The target was a YbaB/EbfC family nucleoid-associated protein from Anaplasmataceae.

Target sequence: MPFDDQKFFDLQNAIKKKLGEFRAHQEPKSFDGQSLGGRVRVKIVLSNFLEYKVQEVRVDPSVLEGEAFMVEDLIKAAFDDAFRKSVEHNKGLISSLMSFHF

Starting minibinder sequence: PSEEEIVRIMIQFLRLLVEQEKSEADKEVVRQIEEMLRKAIQNRGFKENFKKVISRFEDLAEFNPSSLELAATLIIIFKVVAEFLENQ

This is the structural model for those sequences.
Amino acid sequence: MPFDDQKFFDLQNAIKKKLGEFRAHQEPKSFDGQSLGGRVRVKIVLSNFLEYKVQEVRVDPSVLEGEAFMVEDLIKAAFDDAFRKSVEHNKGLISSLMSFHF
Amino acid sequence: PSEEEIVRIMIQFLRLLVEQEKSEADKEVVRQIEEMLRKAIQNRGFKENFKKVISRFEDLAEFNPSSLELAATLIIIFKVVAEFLENQ
Repeated sequence: MPFDDQKFFDLQNAIKKKLGEFRAHQEPKSFDGQSLGGRVRVKIVLSNFLEYKVQEVRVDPSVLEGEAFMVEDLIKAAFDDAFRKSVEHNKGLISSLMSFHF
Repeated sequence: PSEEEIVRIMIQFLRLLVEQEKSEADKEVVRQIEEMLRKAIQNRGFKENFKKVISRFEDLAEFNPSSLELAATLIIIFKVVAEFLENQ
């Protein structure tokens, strides 16, 4: 080890503190997804980088007149849209973190 | 502090996490990260190689969103270790 056990323990605590501060600054963020021109809409909320919750699913009644597989595909597409937005947002956070400390 | 010194300390911390982890899946992820970091030192230009490691986790995010948390964790560990060594 490059330093004594006490210094390594202090480093471990510093890492835990900084990770905790980073997570505490991650306010919950919502992402809206849609398909079929907004007739199917979903809202998801992301917290702590990993905890997704579905907040809302709205399906226009006109969509329910179609075949079940089409409704299912449109709902999936709306979720894919919301998820994609959340991933792009989080990639932006990583890029910012990377650029400030190298 | 040299990039090699920083990475060796990061690896020591990752090994400690393996000892504390309760799930075999988490232990395997940590071992894979350790291996990638060791390879990054071997080829010189650690910062460029580390960026490639982070980029791989970003590419995986479409299928495994937890990879972004791992990327953030690695960046934060590097920063804290580098700062700690500079202040010693």

All structures and changes in binding described here were computed, and none has been checked by experiment.

The first variant, Ile77Thr, changed a residue in binder helix 4 that lay against target Ile15. Predicted affinity increased over the starting design, and this variant became the reference. The smaller, more polar threonine only grazed Ile15, so the contacts did not explain the gain.

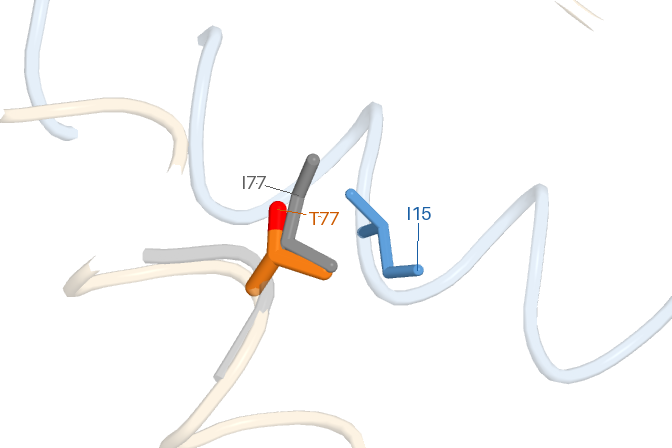
Ile77Thr beside target Ile15, with the old side chain in gray, the new one in orange and the target in blue. Each close-up shows one of several predicted models, with close polar atoms joined by dashes; the text follows the consensus of the predictions, so the two can differ.

Gln12Arg altered binder helix 1, where the glutamine touched target Pro2 and Phe8. The modelled interaction was essentially unchanged, and the reference was kept. The arginine stayed against Phe8 and formed a salt bridge with target Asp5, while binder Phe13 also reached Phe8. An exposed ion pair may gain little over leaving both charges in water.

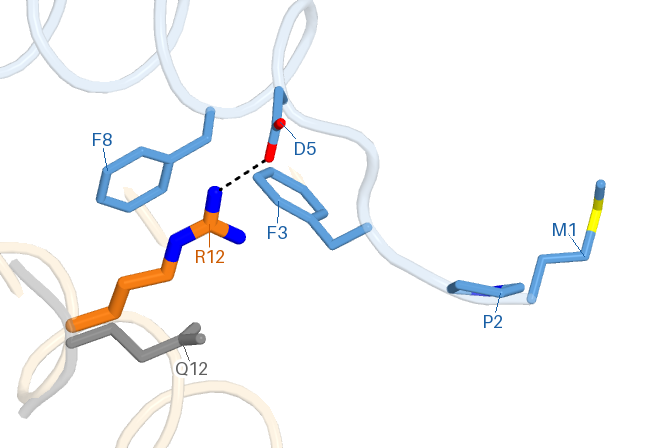
Gln12Arg with target Pro2, Phe3, Asp5 and Phe8.

Glu69Trp/Val81Arg combined two edits in helix 4. Glu69 formed a salt bridge with target Arg23 and touched Phe49 and Leu50, while Val81 rested on target Leu11. Predicted affinity decreased sharply, and the variant could not be placed reliably on the target. Removing a charge pair and putting a charge against leucine were both plausible causes, but their effects could not be separated.

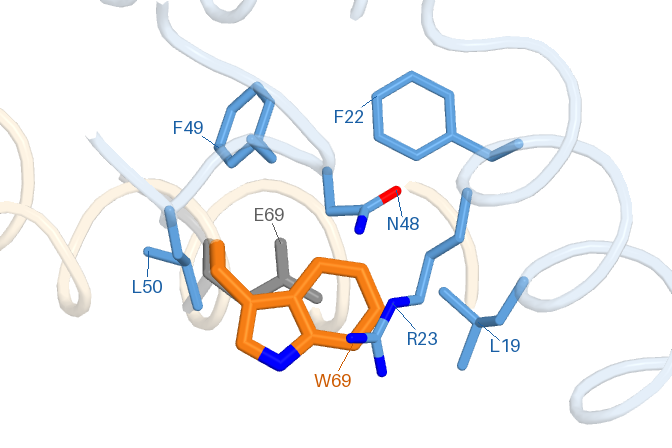
Glu69Trp with target Arg23, Phe49 and Leu50.

Near the end of helix 4, Phe84Leu replaced a ring that lay across target Lys7, Asp10 and Leu11. The modelled interaction got much weaker. The leucine made no consistent contact with the target, and binder Val81 lost its hold on Leu11, although small gains appeared elsewhere. Leucine is also hydrophobic, but it probably lacked the reach and broad face needed to cover this patch.

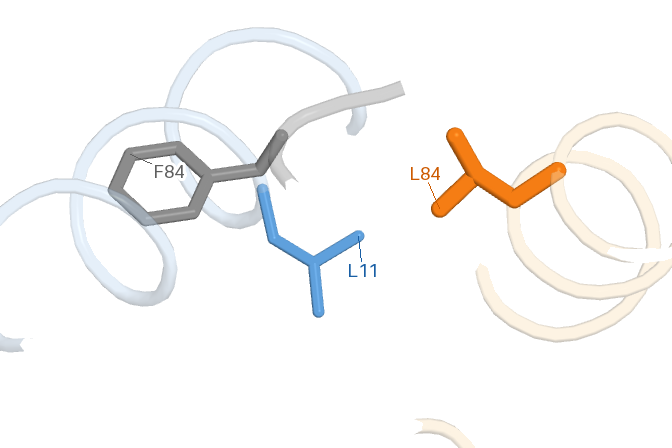
Phe84Leu near target Leu11, with the old binder superimposed on the new pose.

Glu58Asp shortened a side chain in binder helix 3 that touched target Ile94. Predicted affinity decreased, so the reference still carried only Ile77Thr. The aspartate lay against target Lys91 instead, without forming a salt bridge. Since the charge was the same, the likely cost was the missing methylene group and the nonpolar contact with Ile94 that it allowed.

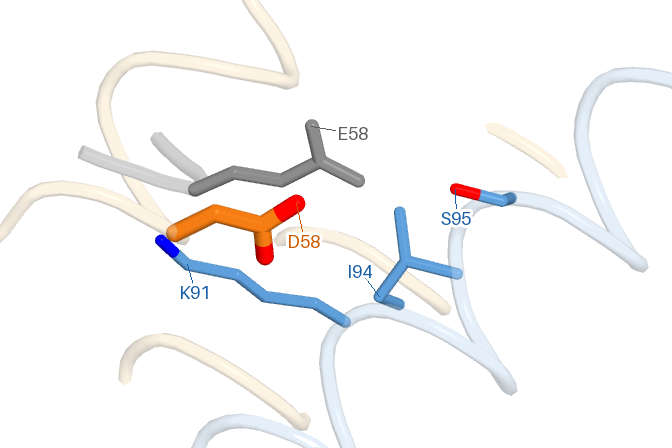
Glu58Asp with target Lys91, Ile94 and Ser95.

The edit Phe78Leu fell in helix 4, at a ring that met Phe102, the target's C-terminal residue. A large decrease in predicted affinity followed, and the binding pose became uncertain. The pairing of two aromatic rings may have helped hold this end of the target in a way that a smaller aliphatic side chain could not.

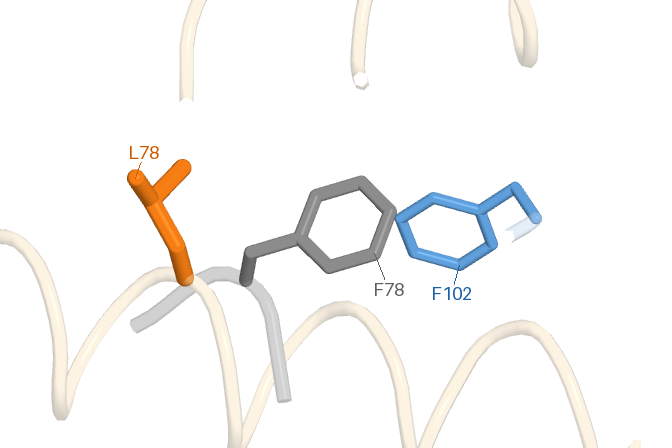
Phe78Leu beside target Phe102.

Leu16Ser/Lys79Phe changed helices 1 and 4 together. Leu16 touched target Phe8, and Lys79 donated a hydrogen bond to the backbone of target Leu97. The modelled interaction got stronger, and both edits joined Ile77Thr in the reference. Ser16 kept the Phe8 contact and added a hydrogen bond to target Gln12, while Phe79 gave up the backbone bond and settled against target His101. The new polar bond, the ring contact or both could have helped, as neither edit was tried alone.

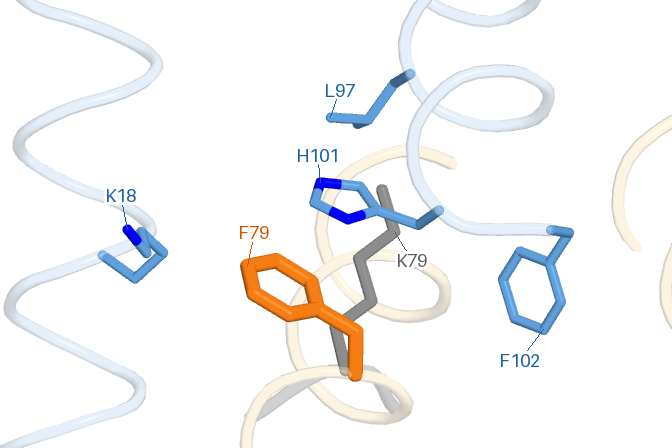
Lys79Phe with target Lys18, Leu97, His101 and Phe102.

Early in helix 4, Ser66Leu replaced a serine that just brushed target Leu50. Predicted affinity held about level, and the edit was not carried forward. The leucine made equally marginal contact with Leu50, which suggested that this position lay too far toward the rim for extra hydrophobic surface to be buried.

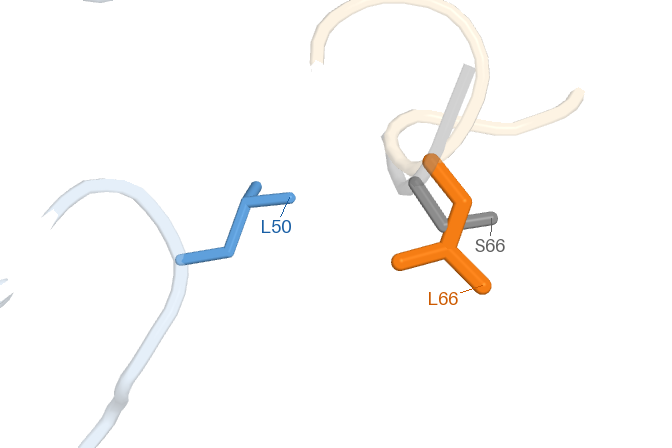
Ser66Leu beside target Leu50.

Pro65Ile/Phe84Trp edited opposite ends of helix 4. Pro65 sat against target Val87, and Phe84 covered target Phe3, Lys7, Asp10 and Leu11. The modelled interaction became far weaker. The binder shifted on the target, Ile65 found no stable partner, and Trp84 retained only Asp10 and Leu11. Binder Ser16 lost its contacts with target Phe8 and Gln12, and binder Ile9 moved from Phe3 to Phe8. The larger ring may have fitted poorly, or proline may have been needed to shape the start of the helix; the paired edits left this unresolved.

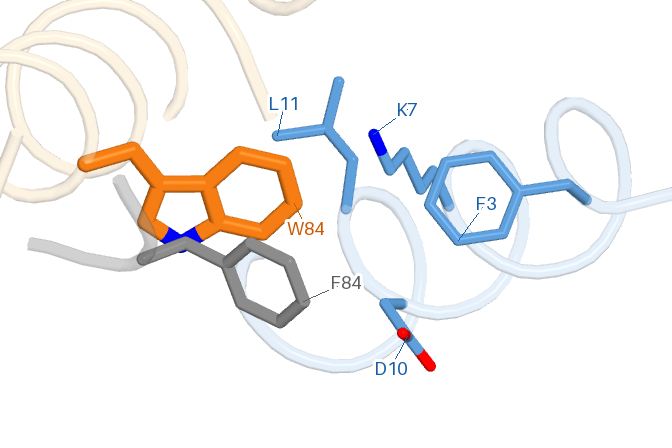
Phe84Trp with target Phe3, Lys7, Asp10 and Leu11.

In helix 3, Ile54Tyr exchanged an aliphatic residue in contact with target Met98 for an aromatic one. Predicted affinity dropped steeply, and modelling gave no dependable pose. A long, rigid ring ending in a hydroxyl was probably hard to accommodate where the compact isoleucine had met the methionine.

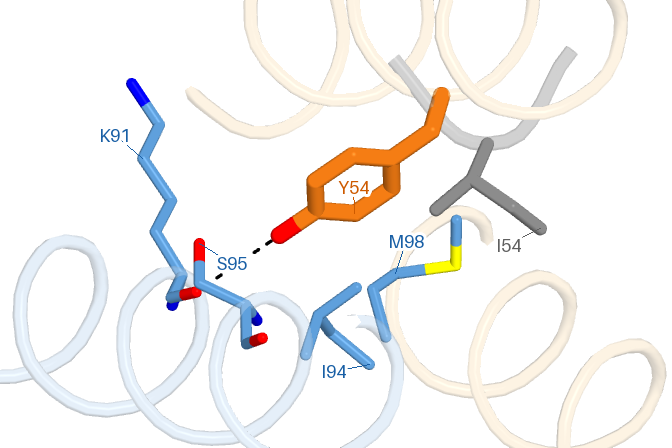
Ile54Tyr with target Lys91, Ile94, Ser95 and Met98.

Ala61Leu enlarged a helix 3 residue that came only just within reach of target Val87 and Lys91. The modelled interaction got weaker. The leucine did make contact with target Val87 and Asn90, and binder Glu62 also reached Val87. However, binder Pro65 moved from Val87 to target Tyr52, and binder Leu68 lost Lys91. The added bulk seemed to displace existing contacts rather than fill an empty space.

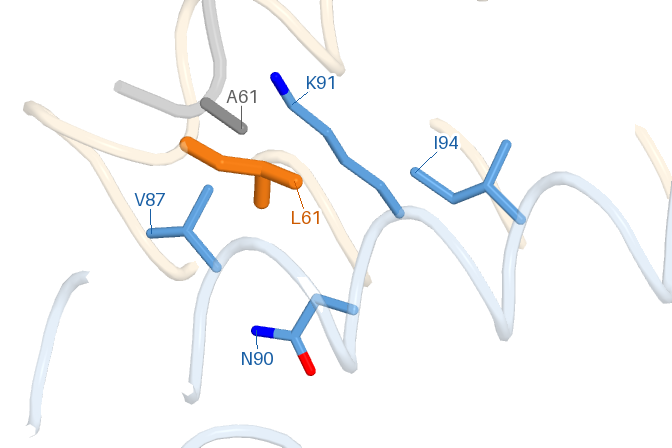
Ala61Leu with target Val87, Asn90, Lys91 and Ile94.

Glu58Lys reversed the charge of the helix 3 glutamate that touched target Ile94. Predicted affinity increased, and the edit was added to the reference alongside Ile77Thr/Leu16Ser/Lys79Phe. The lysine kept the Ile94 contact and formed a hydrogen bond with target Ser95, while binder Leu68 also came to rest on Ile94. Together with the aspartate result, this suggested that the position needed length: a chain able to run along Ile94 and bring a polar tip to Ser95.

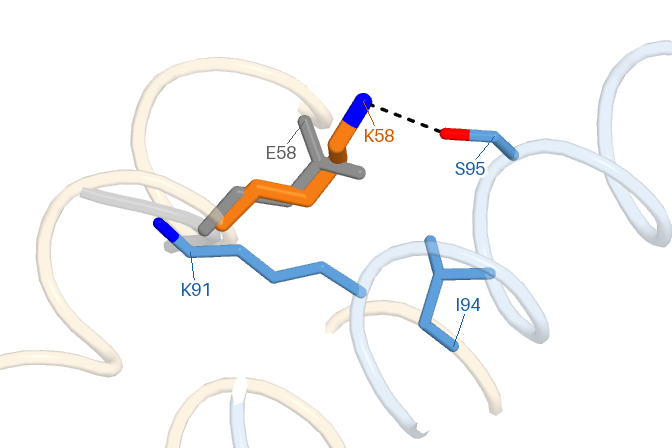
Glu58Lys with target Lys91, Ile94 and Ser95.

Ala72Val added two methyl groups to a helix 4 residue nestled against target Phe22 and Phe49. The result was a much weaker modelled interaction. The valine kept Phe22 but exchanged Phe49 for Leu50 and Leu97. Some contacts formed elsewhere, while binder Ser16, Phe50 and Pro65 lost target Phe8, Met98 and Val87, respectively. Such scattered changes suggested that the branched side chain disturbed a close fit at the heart of the interface.

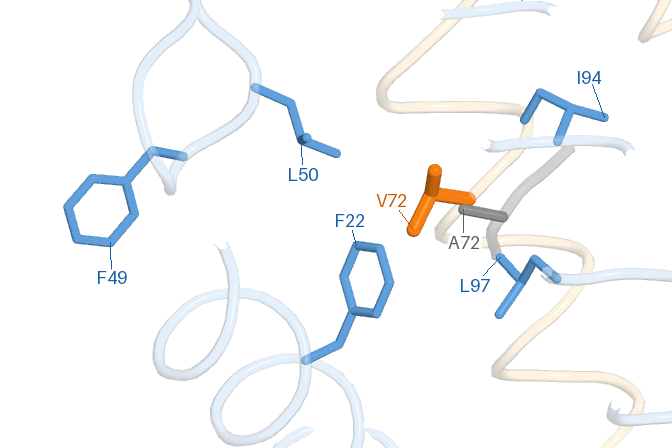
Ala72Val with target Phe22, Phe49, Leu50 and Leu97.

Glu69Gly removed the helix 4 side chain that paired with target Arg23. Predicted affinity decreased greatly. The glycine had only a faint contact with target Leu50, and neighbouring contacts rearranged, with binder Pro65 leaving Val87 for Tyr52. Loss of the salt bridge was the likely cause, consistent with the variant containing Glu69Trp, although glycine may also have loosened the helix.

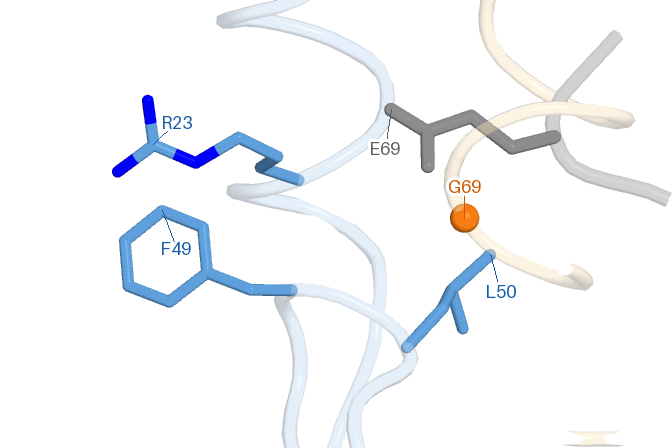
Glu69Gly with target Arg23, Phe49 and Leu50.

Ala61Val returned to the helix 3 alanine, which in this reference lightly touched target Val87. The modelled interaction weakened drastically, and no trustworthy pose emerged. As with leucine, there was probably too little room for a larger residue. Valine branches next to the backbone and is less suited to helices, which may have made it the more disruptive of the two.

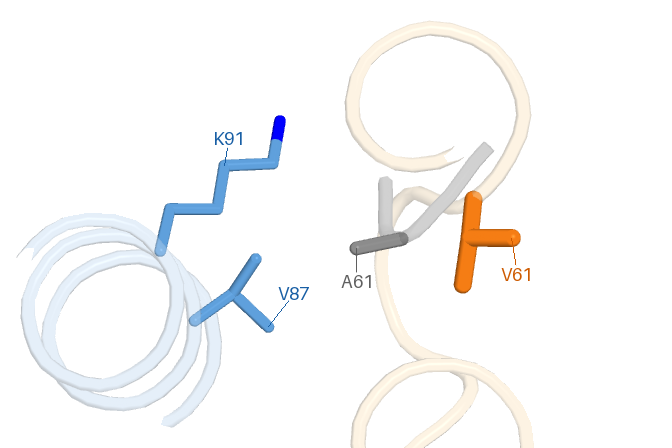
Ala61Val with target Val87 and Lys91.

Ile76Val trimmed one carbon from a helix 4 residue surrounded by target Lys18, Leu19, Phe22 and Leu97. Predicted affinity fell by a wide margin. The valine still touched Lys18 and Leu19 but no longer reached Phe22 or Leu97, and binder Leu68 lost target Lys91. The full length of isoleucine appeared necessary to fill a hydrophobic site shared by two target helices.

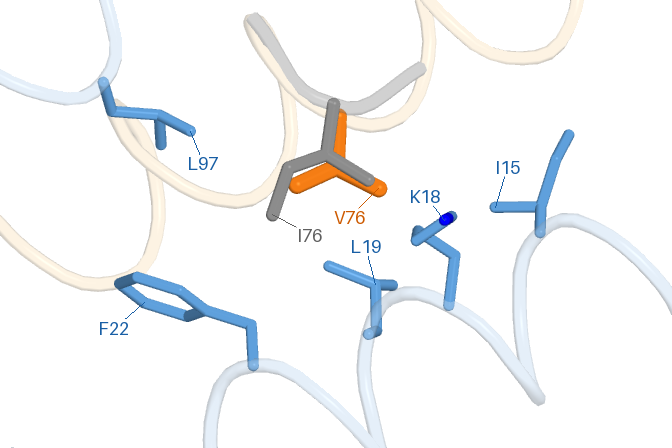
Ile76Val with target Lys18, Leu19, Phe22 and Leu97.

Glu3His/Ile9Leu made two edits in helix 1. Glu3 had no persistent contact with the target, whereas Ile9 lay against target Pro2 and Phe3. The modelled interaction got far weaker, and the binder's placement was unreliable. Leucine's different branching may have spoiled the fit to the target's N-terminus, but an effect of the histidine on the binder itself could not be excluded.

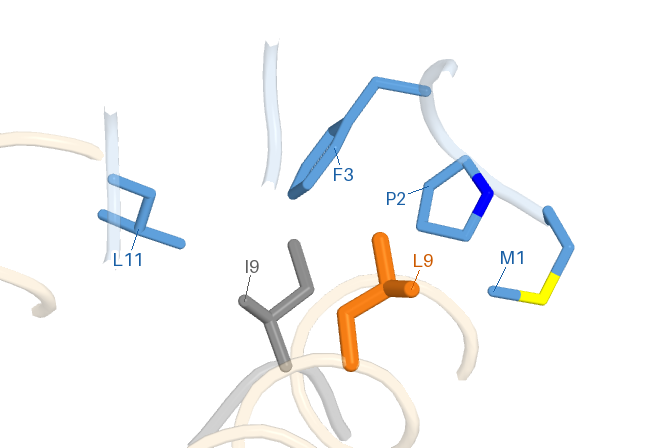
Ile9Leu near target Met1, Pro2, Phe3 and Leu11, with the variant superimposed on the earlier design's pose.

Ser16Val replaced the helix 1 serine that touched target Phe8 and hydrogen-bonded to target Gln12. Predicted affinity decreased markedly. The valine kept the Phe8 contact but had no hydroxyl for the hydrogen bond, and binder Pro65 lost target Val87. This supported a role for a small polar residue here, though it did not establish how much serine had contributed to the gain from Leu16Ser/Lys79Phe.

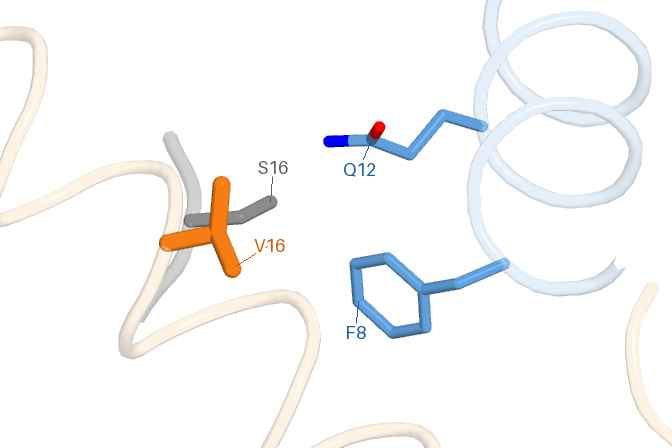
Ser16Val with target Phe8 and Gln12.

The best design overall was Leu16Ser/Glu58Lys/Ile77Thr/Lys79Phe. Its predicted affinity was much higher than that of the starting design, and its interface was modelled with confidence.

Final minibinder sequence: PSEEEIVRIMIQFLRSLVEQEKSEADKEVVRQIEEMLRKAIQNRGFKENFKKVISRFKDLAEFNPSSLELAATLIITFFVVAEFLENQ

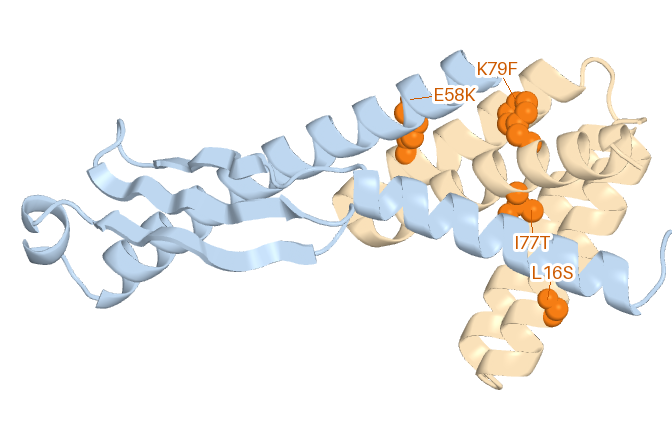
The final complex, with the target in pale blue, the binder in pale orange and the side chains that differ from the start as orange spheres.

The predictions favored a closely fitted, largely hydrophobic interface carried by binder helix 4. Its centre called for a small Ala72 against target Phe22 and Phe49, and a full-length Ile76 reaching Phe22 and Leu97. Aromatic rings suited the target's two ends, with binder Phe84 over Lys7, Asp10 and Leu11, and binder Phe78 against Phe102. Binder Phe79 lay against His101 and Phe102, though its benefit was never isolated. In helix 3, a compact Ile54 suited target Met98, and position 61 did best as alanine.

The favored polar residues had specific partners: binder Glu69 for target Arg23, a long Lys58 for Ile94 and Ser95, and a small Ser16 for Gln12. Threonine was preferred to isoleucine at binder position 77, for no evident reason. The predictions argued against adding bulk at binder positions 54, 61 and 72, shortening the side chains at 58, 76, 78 and 84, or removing the polar groups at 16 and 69. An extra salt bridge at position 12 or a larger hydrophobic residue at 66 offered no predicted advantage.